User: My target is a Rab-GAP TBC domain-containing protein from Trypanosomatidae: MLFRATLLPLYEHFTAEGVTTWEWVPSLLTGFFAGRMHPDDVFALWDYYLADKSEHQAMGLHPYACLATLSAMTELLIEAEKTELLYCLEHLPRIDTAAIMRKAVLIRESVYSKELLA

My starting design is a 70-residue minibinder: SLSPKKVLLIYQIKQYLKELDELGGDDDEVEEEKREVRRYAKEKMGDDVDSVTEEDGKAAIKMLVDALDQ

The two are predicted to dock like this:
Amino acid sequence: MLFRATLLPLYEHFTAEGVTTWEWVPSLLTGFFAGRMHPDDVFALWDYYLADKSEHQAMGLHPYACLATLSAMTELLIEAEKTELLYCLEHLPRIDTAAIMRKAVLIRESVYSKELLA
Amino acid sequence: SLSPKKVLLIYQIKQYLKELDELGGDDDEVEEEKREVRRYAKEKMGDDVDSVTEEDGKAAIKMLVDALDQ
């Protein structure tokens, strides 16, 4: 599981609070941050997705951008109970998109270098 | 054909525009955002926006979800 493999402390907290993948994945993954994050930040993230030259990777950067965003919010999320966790995932703060995407690339490269499942 | 990442992004842009339509047409900020999103889609992806079907988007979303659950 990608979430557990990359963000173990946060994964364990989500599990302890009863937040499943199915409660946050539709919110972030299917929406591509739209409506949950400031539009200027959303457009910047989308630009990074389109600029990514890893054509041989079917998933692109978006799943890793989701994980990077969760990582950046860990201090807020690790202290939150379930209701607050879900609220935070619907009301994302302004972000440093370049920093988030650098982290996303690192997460993806770490996964592909050690745990390829293709 | 289109790369999976383009298919995903185009599909999500279409879903977001649909969500903005549901918020209502009287809100100037909502209409401004719809215009900005449409402009973004046209500028970055051109005619490819029209080639992505709902079926294509759903298939790409399933791949993305499966990758996160691995």

Where does it sit?

Advisor: On a mostly helical surface, where hydrophobic target residues such as F32, F43, W46 and L50 lie near the acidic D40 and D47. Binder helices 1, 2 and 4 face it. All structures and binding changes here are computed, not measured.

User: Can I make the binder replacements Y16E+D69R without losing binding?

Advisor: No, predicted binding drops. Y16 on helix 1 rests against target A34 and G35, while D69 on helix 4 only grazes the target. The candidate has no reliable placement, so contacts cannot explain the loss. The starting design remains the baseline.

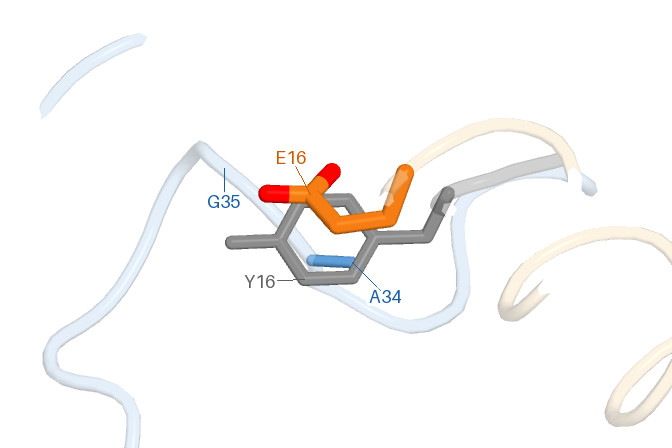
Y16E near target A34 and G35, with the old side chain gray, the new one orange and target residues blue. Dashes in these pictures mark polar contacts in a single prediction; the text follows the consensus of the predictions, so the two can differ.

User: Does K5H+I13L strengthen or weaken binding?

Advisor: Neither; predicted binding stays about the same. On helix 1, position 5 trades a hydrogen bond to the target's D52 backbone for contact with its G60. L13 meets target W46 as isoleucine does. Neither replacement is kept.

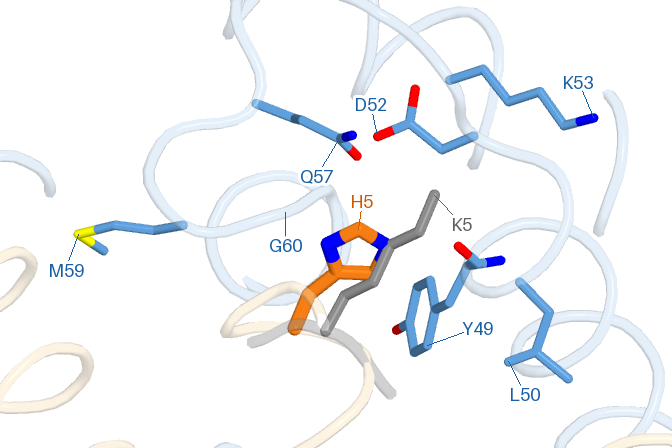
K5H near target D52 and G60.

User: Does Y16L+L68F bind better?

Advisor: No, modelled binding is similar, so the baseline stays. L16 keeps target A34 but loses its neighbor G35. On helix 4, F68 keeps target L29 and P63 and exchanges target L2 for F3, V25 and L67, suggesting room for another large hydrophobic side chain.

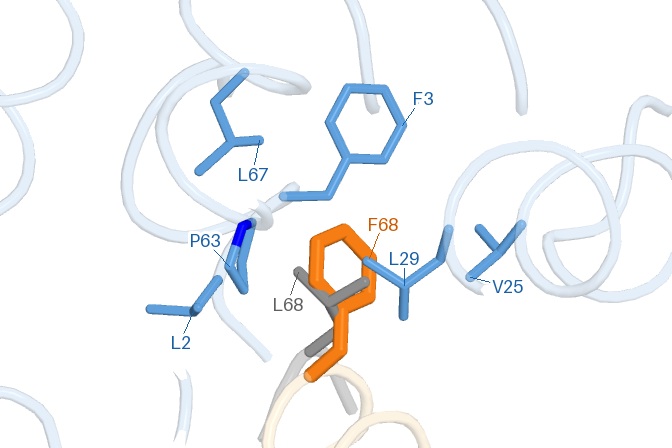
L68F among target F3, V25, L29, P63 and L67.

User: With K5N+Q70A, does the binder hold on any differently?

Advisor: Not appreciably, in the prediction. N5 hydrogen-bonds to target D52 and the backbone of target Y49 and L61, while the binder's last residue loses its backbone bond to target M1. Neither replacement carries forward.

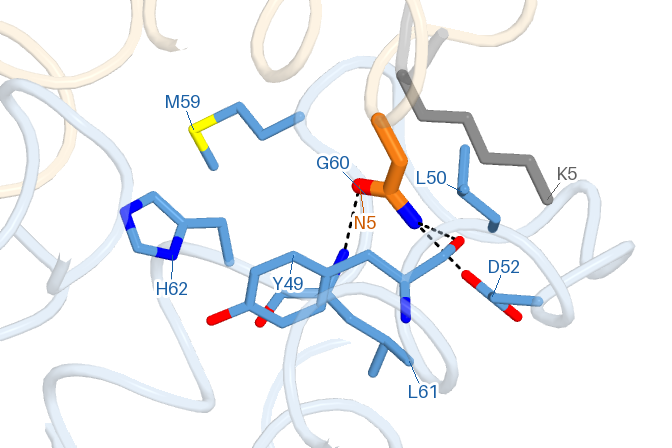
K5N near target Y49, D52 and L61.

User: Can I use V7I+Y16L+Q70A without sacrificing binding?

Advisor: Yes, binding is expected to hold steady. Position 7 has no lasting target contact either way, L16 only brushes target G35, and A70 lets go of target M1. The lost contacts seem dispensable here, and the baseline is unchanged.

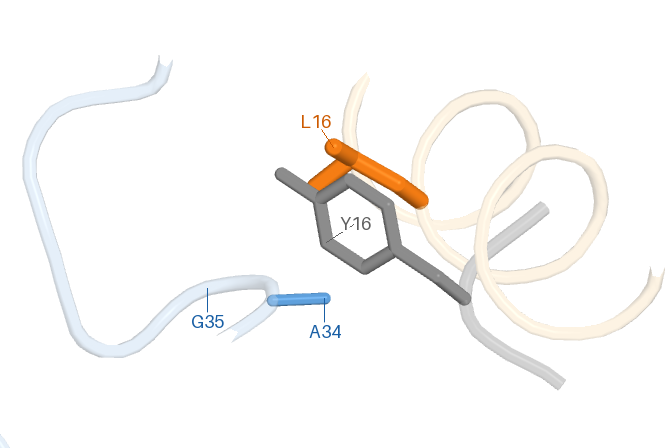
Y16L beside target A34 and G35.

User: Is E33I predicted to strengthen or weaken binding?

Advisor: Predicted to strengthen it. Both side chains at this helix 2 position lie against target P39, but isoleucine probably suits that nonpolar ring better than charged glutamate does. This candidate becomes the baseline.

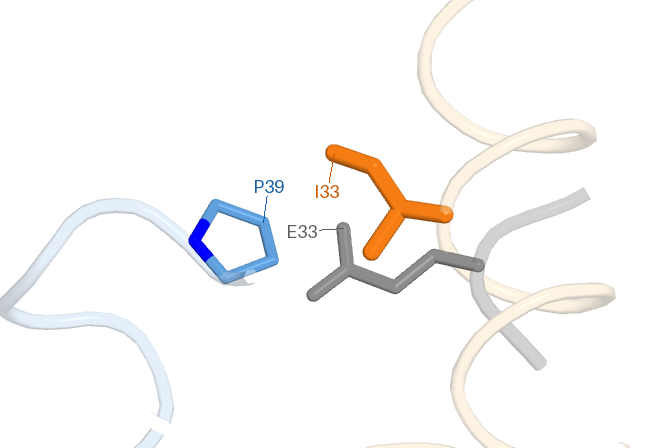
E33I beside target P39.

User: Does Y40R+V65L+Q70K improve binding?

Advisor: No, it is predicted to bind worse. On helix 2, R40 gains a salt bridge to target D40 but gives up tyrosine's contact with target W46 and hydrogen bonds to target D47. That may be a poor trade, though the other replacements could contribute: L65 meets target P26, and K70 has no steady partner.

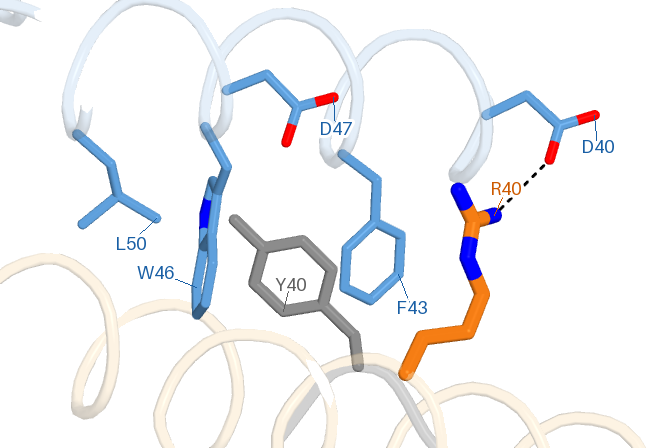
Y40R near target D40, F43, W46 and D47.

User: If I swap in K44L, does the grip change?

Advisor: Yes, predicted binding falls sharply. K44 on helix 2 forms a salt bridge with target D47 and leans on target L50. Leucine cannot pair with that charge, a plausible cause, although this candidate has no dependable pose to inspect.

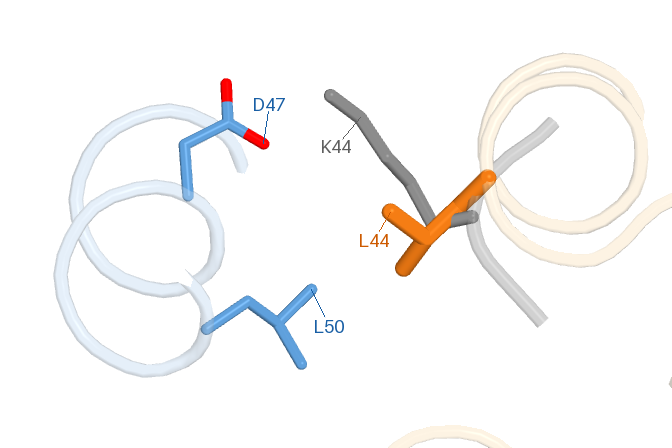
K44L near target D47 and L50.

User: Can I introduce P4A+Y16K+K44R and keep binding?

Advisor: No, a large loss is predicted. In the baseline, P4 touches target A58, Y16 covers target A34 and G35, and K44 pairs with target D47. Arginine preserves the charge, but with three replacements and an uncertain placement, the cause is unresolved.

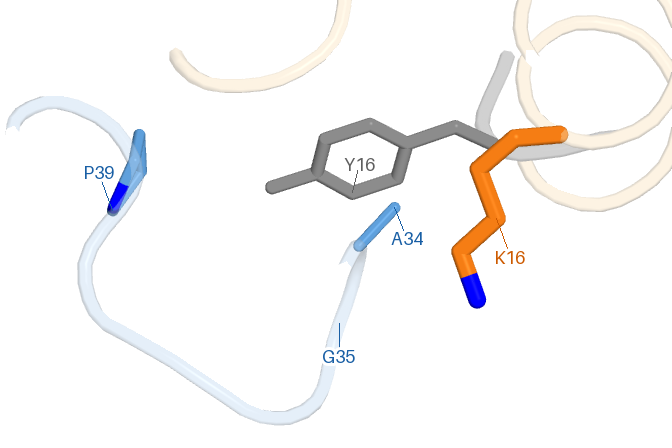
Y16K near target A34, G35 and P39.

User: Which way does L8D+L9I+Y40L move binding?

Advisor: Far downward, in the prediction, with no trustworthy pose. Baseline L8 and L9 together cover target F32, W46, L50 and M59. A charge among those nonpolar groups could be costly, as could reshaping position 9 or removing Y40's hydrogen bonds.

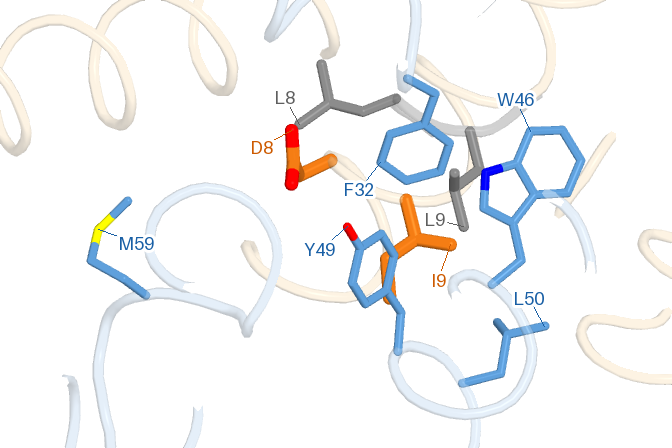
L8D+L9I near target F32, W46, L50 and M59.

User: Does Q12W+E36R make it bind better?

Advisor: Yes, predicted binding rises, giving a new baseline. The binder shifts, and position 12 on helix 1 trades a hydrogen bond to the target's T30 backbone for a largely aromatic pocket: target F32, F33, L45, W46, Y49 and H62. On helix 2, R36 turns a like-charge encounter with target D40 into a salt bridge. Both plausibly help.

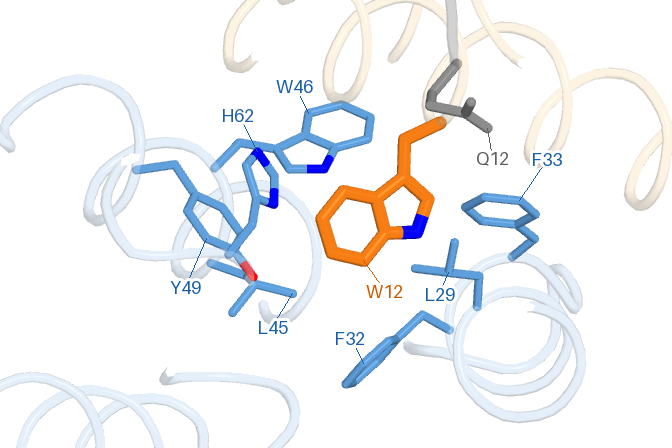
Q12W among target F32, F33, L45, W46, Y49 and H62.

User: Does W12Q+E55A alter its hold?

Advisor: Yes, the modelled hold weakens. The pose shifts again, with Q12 lying against just target G31 and F32. Position 55 has no steady target contact either way and R36 is still present, so tryptophan itself probably matters. W12 stays.

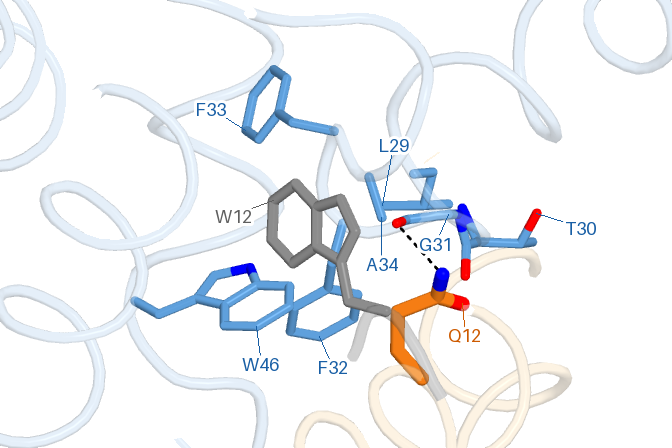
W12Q near target G31, F32, F33 and W46.

User: Can I adopt A60F+D69H at no cost to binding?

Advisor: No, binding is expected to drop. On helix 4, F60 only skims target A58, while H69 hydrogen-bonds to target W22 as well as T21. Elsewhere, K5 loses its bonds to target A58 and H62, which may outweigh that gain.

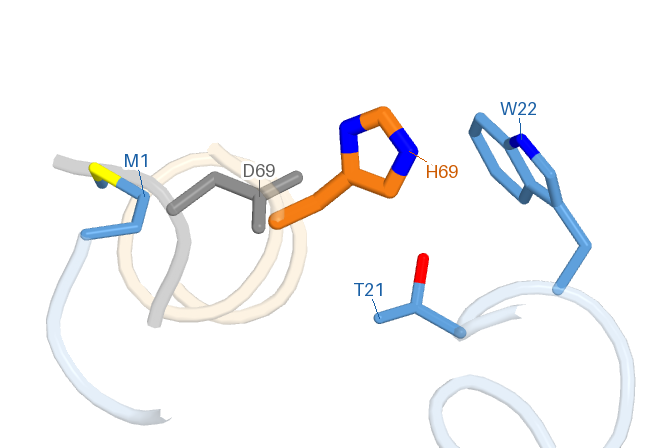
D69H near target M1, T21 and W22.

User: Is L8I+A67V+D69S stronger or weaker?

Advisor: Predicted to be weaker. I8 loses leucine's contacts with target M59 and H62, position 67 moves from target P63 to M59, and S69 lacks the hydrogen bond to target T21. Any of these could contribute.

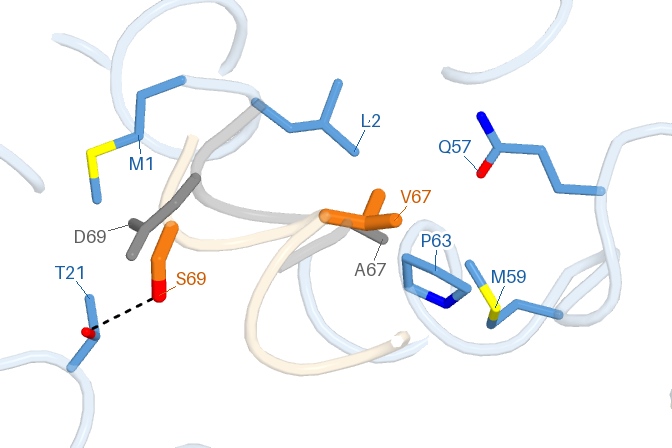
A67V+D69S near target T21, M59 and P63.

User: Does L9P+Y11V+V37I help binding?

Advisor: No, computed binding is far worse. L9 touches target W46, Y49, L50 and H62, whereas proline keeps only target L50 and may distort helix 1. V11 also loses target F33, and I37 loses target W46.

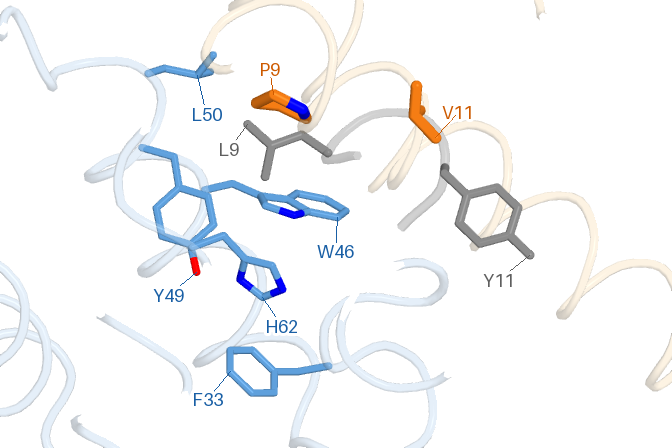
L9P+Y11V near target F33, W46, Y49 and L50.

User: Would P4I+Y11R+D69E hold the target differently?

Advisor: Yes, less well, by prediction. I4 gains contact with target M59, but R11 loses target F33. E69 keeps aspartate's charge without its hydrogen bond to target T21, perhaps because it is longer. No single cause is isolated.

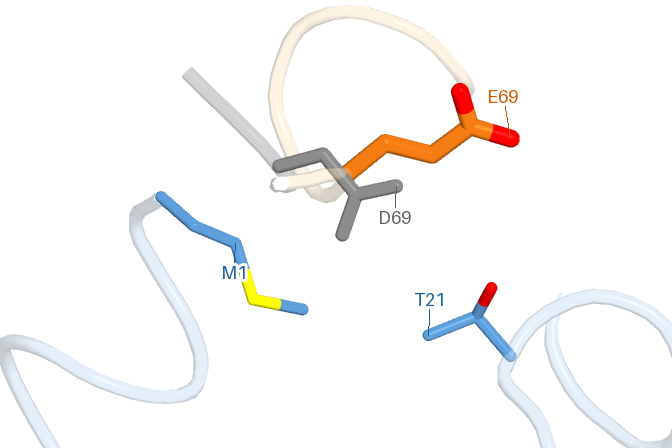
D69E near target M1 and T21.

User: Can I order K6R+M45L+Q70N without giving up binding?

Advisor: Yes, binding is predicted to improve, and this becomes the baseline. The contacts do not explain why. R6 on helix 1 newly grazes target L50, L45 on helix 2 touches it less than methionine does, and N70 loses the backbone bond to target M1.

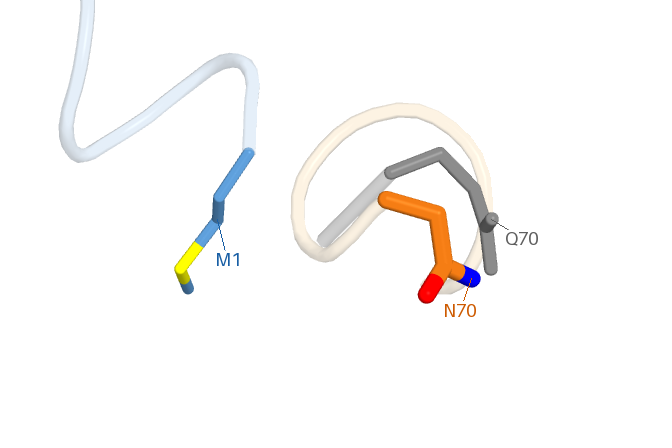
Q70N beside target M1.

User: Does K62R+L68E tighten or loosen binding?

Advisor: It greatly loosens predicted binding. L68 nestles against target T21, W24, P63 and L67, with backbone bonds to target L2 and F3. Glutamate rests only on target V25, probably because its charge suits this mostly nonpolar patch poorly. R62 also loses lysine's contact with target W22. Neither is kept.

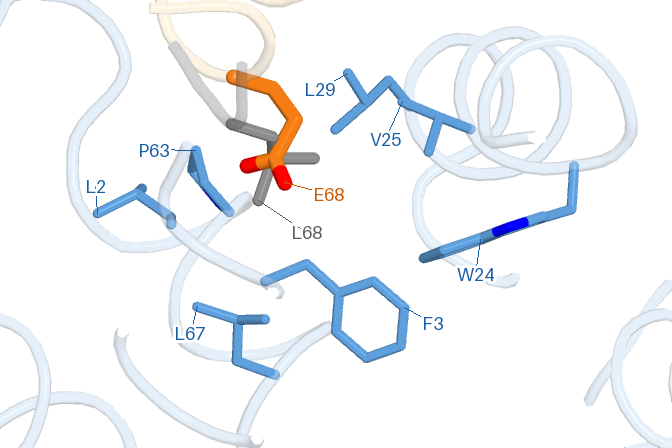
L68E among target W24, V25, P63 and L67.

User: Which design comes out best overall?

Advisor: The one carrying K6R+Q12W+E33I+E36R+M45L+Q70N, predicted to bind far better than the start: SLSPKRVLLIYWIKQYLKELDELGGDDDEVEEIKRRVRRYAKEKLGDDVDSVTEEDGKAAIKMLVDALDN

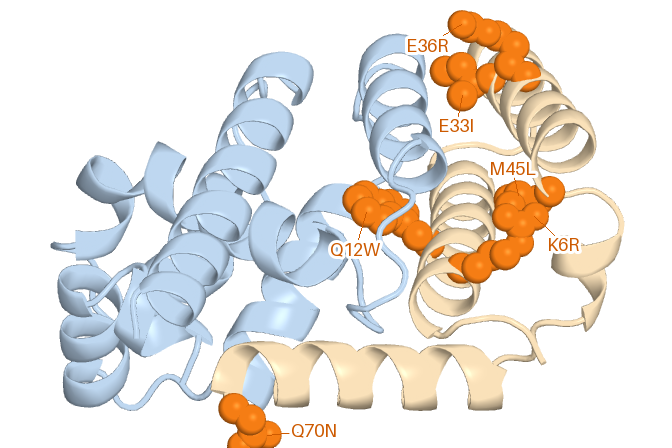
The final complex, with the target pale blue, the binder pale orange and side chains that differ from the start as orange spheres.

User: What does this target want from a binder?

Advisor: The predictions favor broad hydrophobic contact across three helices. Helix 1 supplies tryptophan at 12 for the aromatic pocket, supported by leucines at 8 and 9. Helix 2 supplies isoleucine at 33 against target P39, and tyrosine at 40 for both packing and hydrogen bonds. Helix 4 supplies a large nonpolar residue at 68, with D69 bonding to target T21.

They also favor positive charges near the target's acids: arginine at 36 and lysine at 44, although the final model shows K44 only against target L50, without its earlier salt bridge.

Avoid leucine at 44. Charges at 8, 16 or 68, proline at 9, and removal of Y11 or Y40 also accompany weaker predicted binding, but each comes with other replacements, so those warnings are less certain.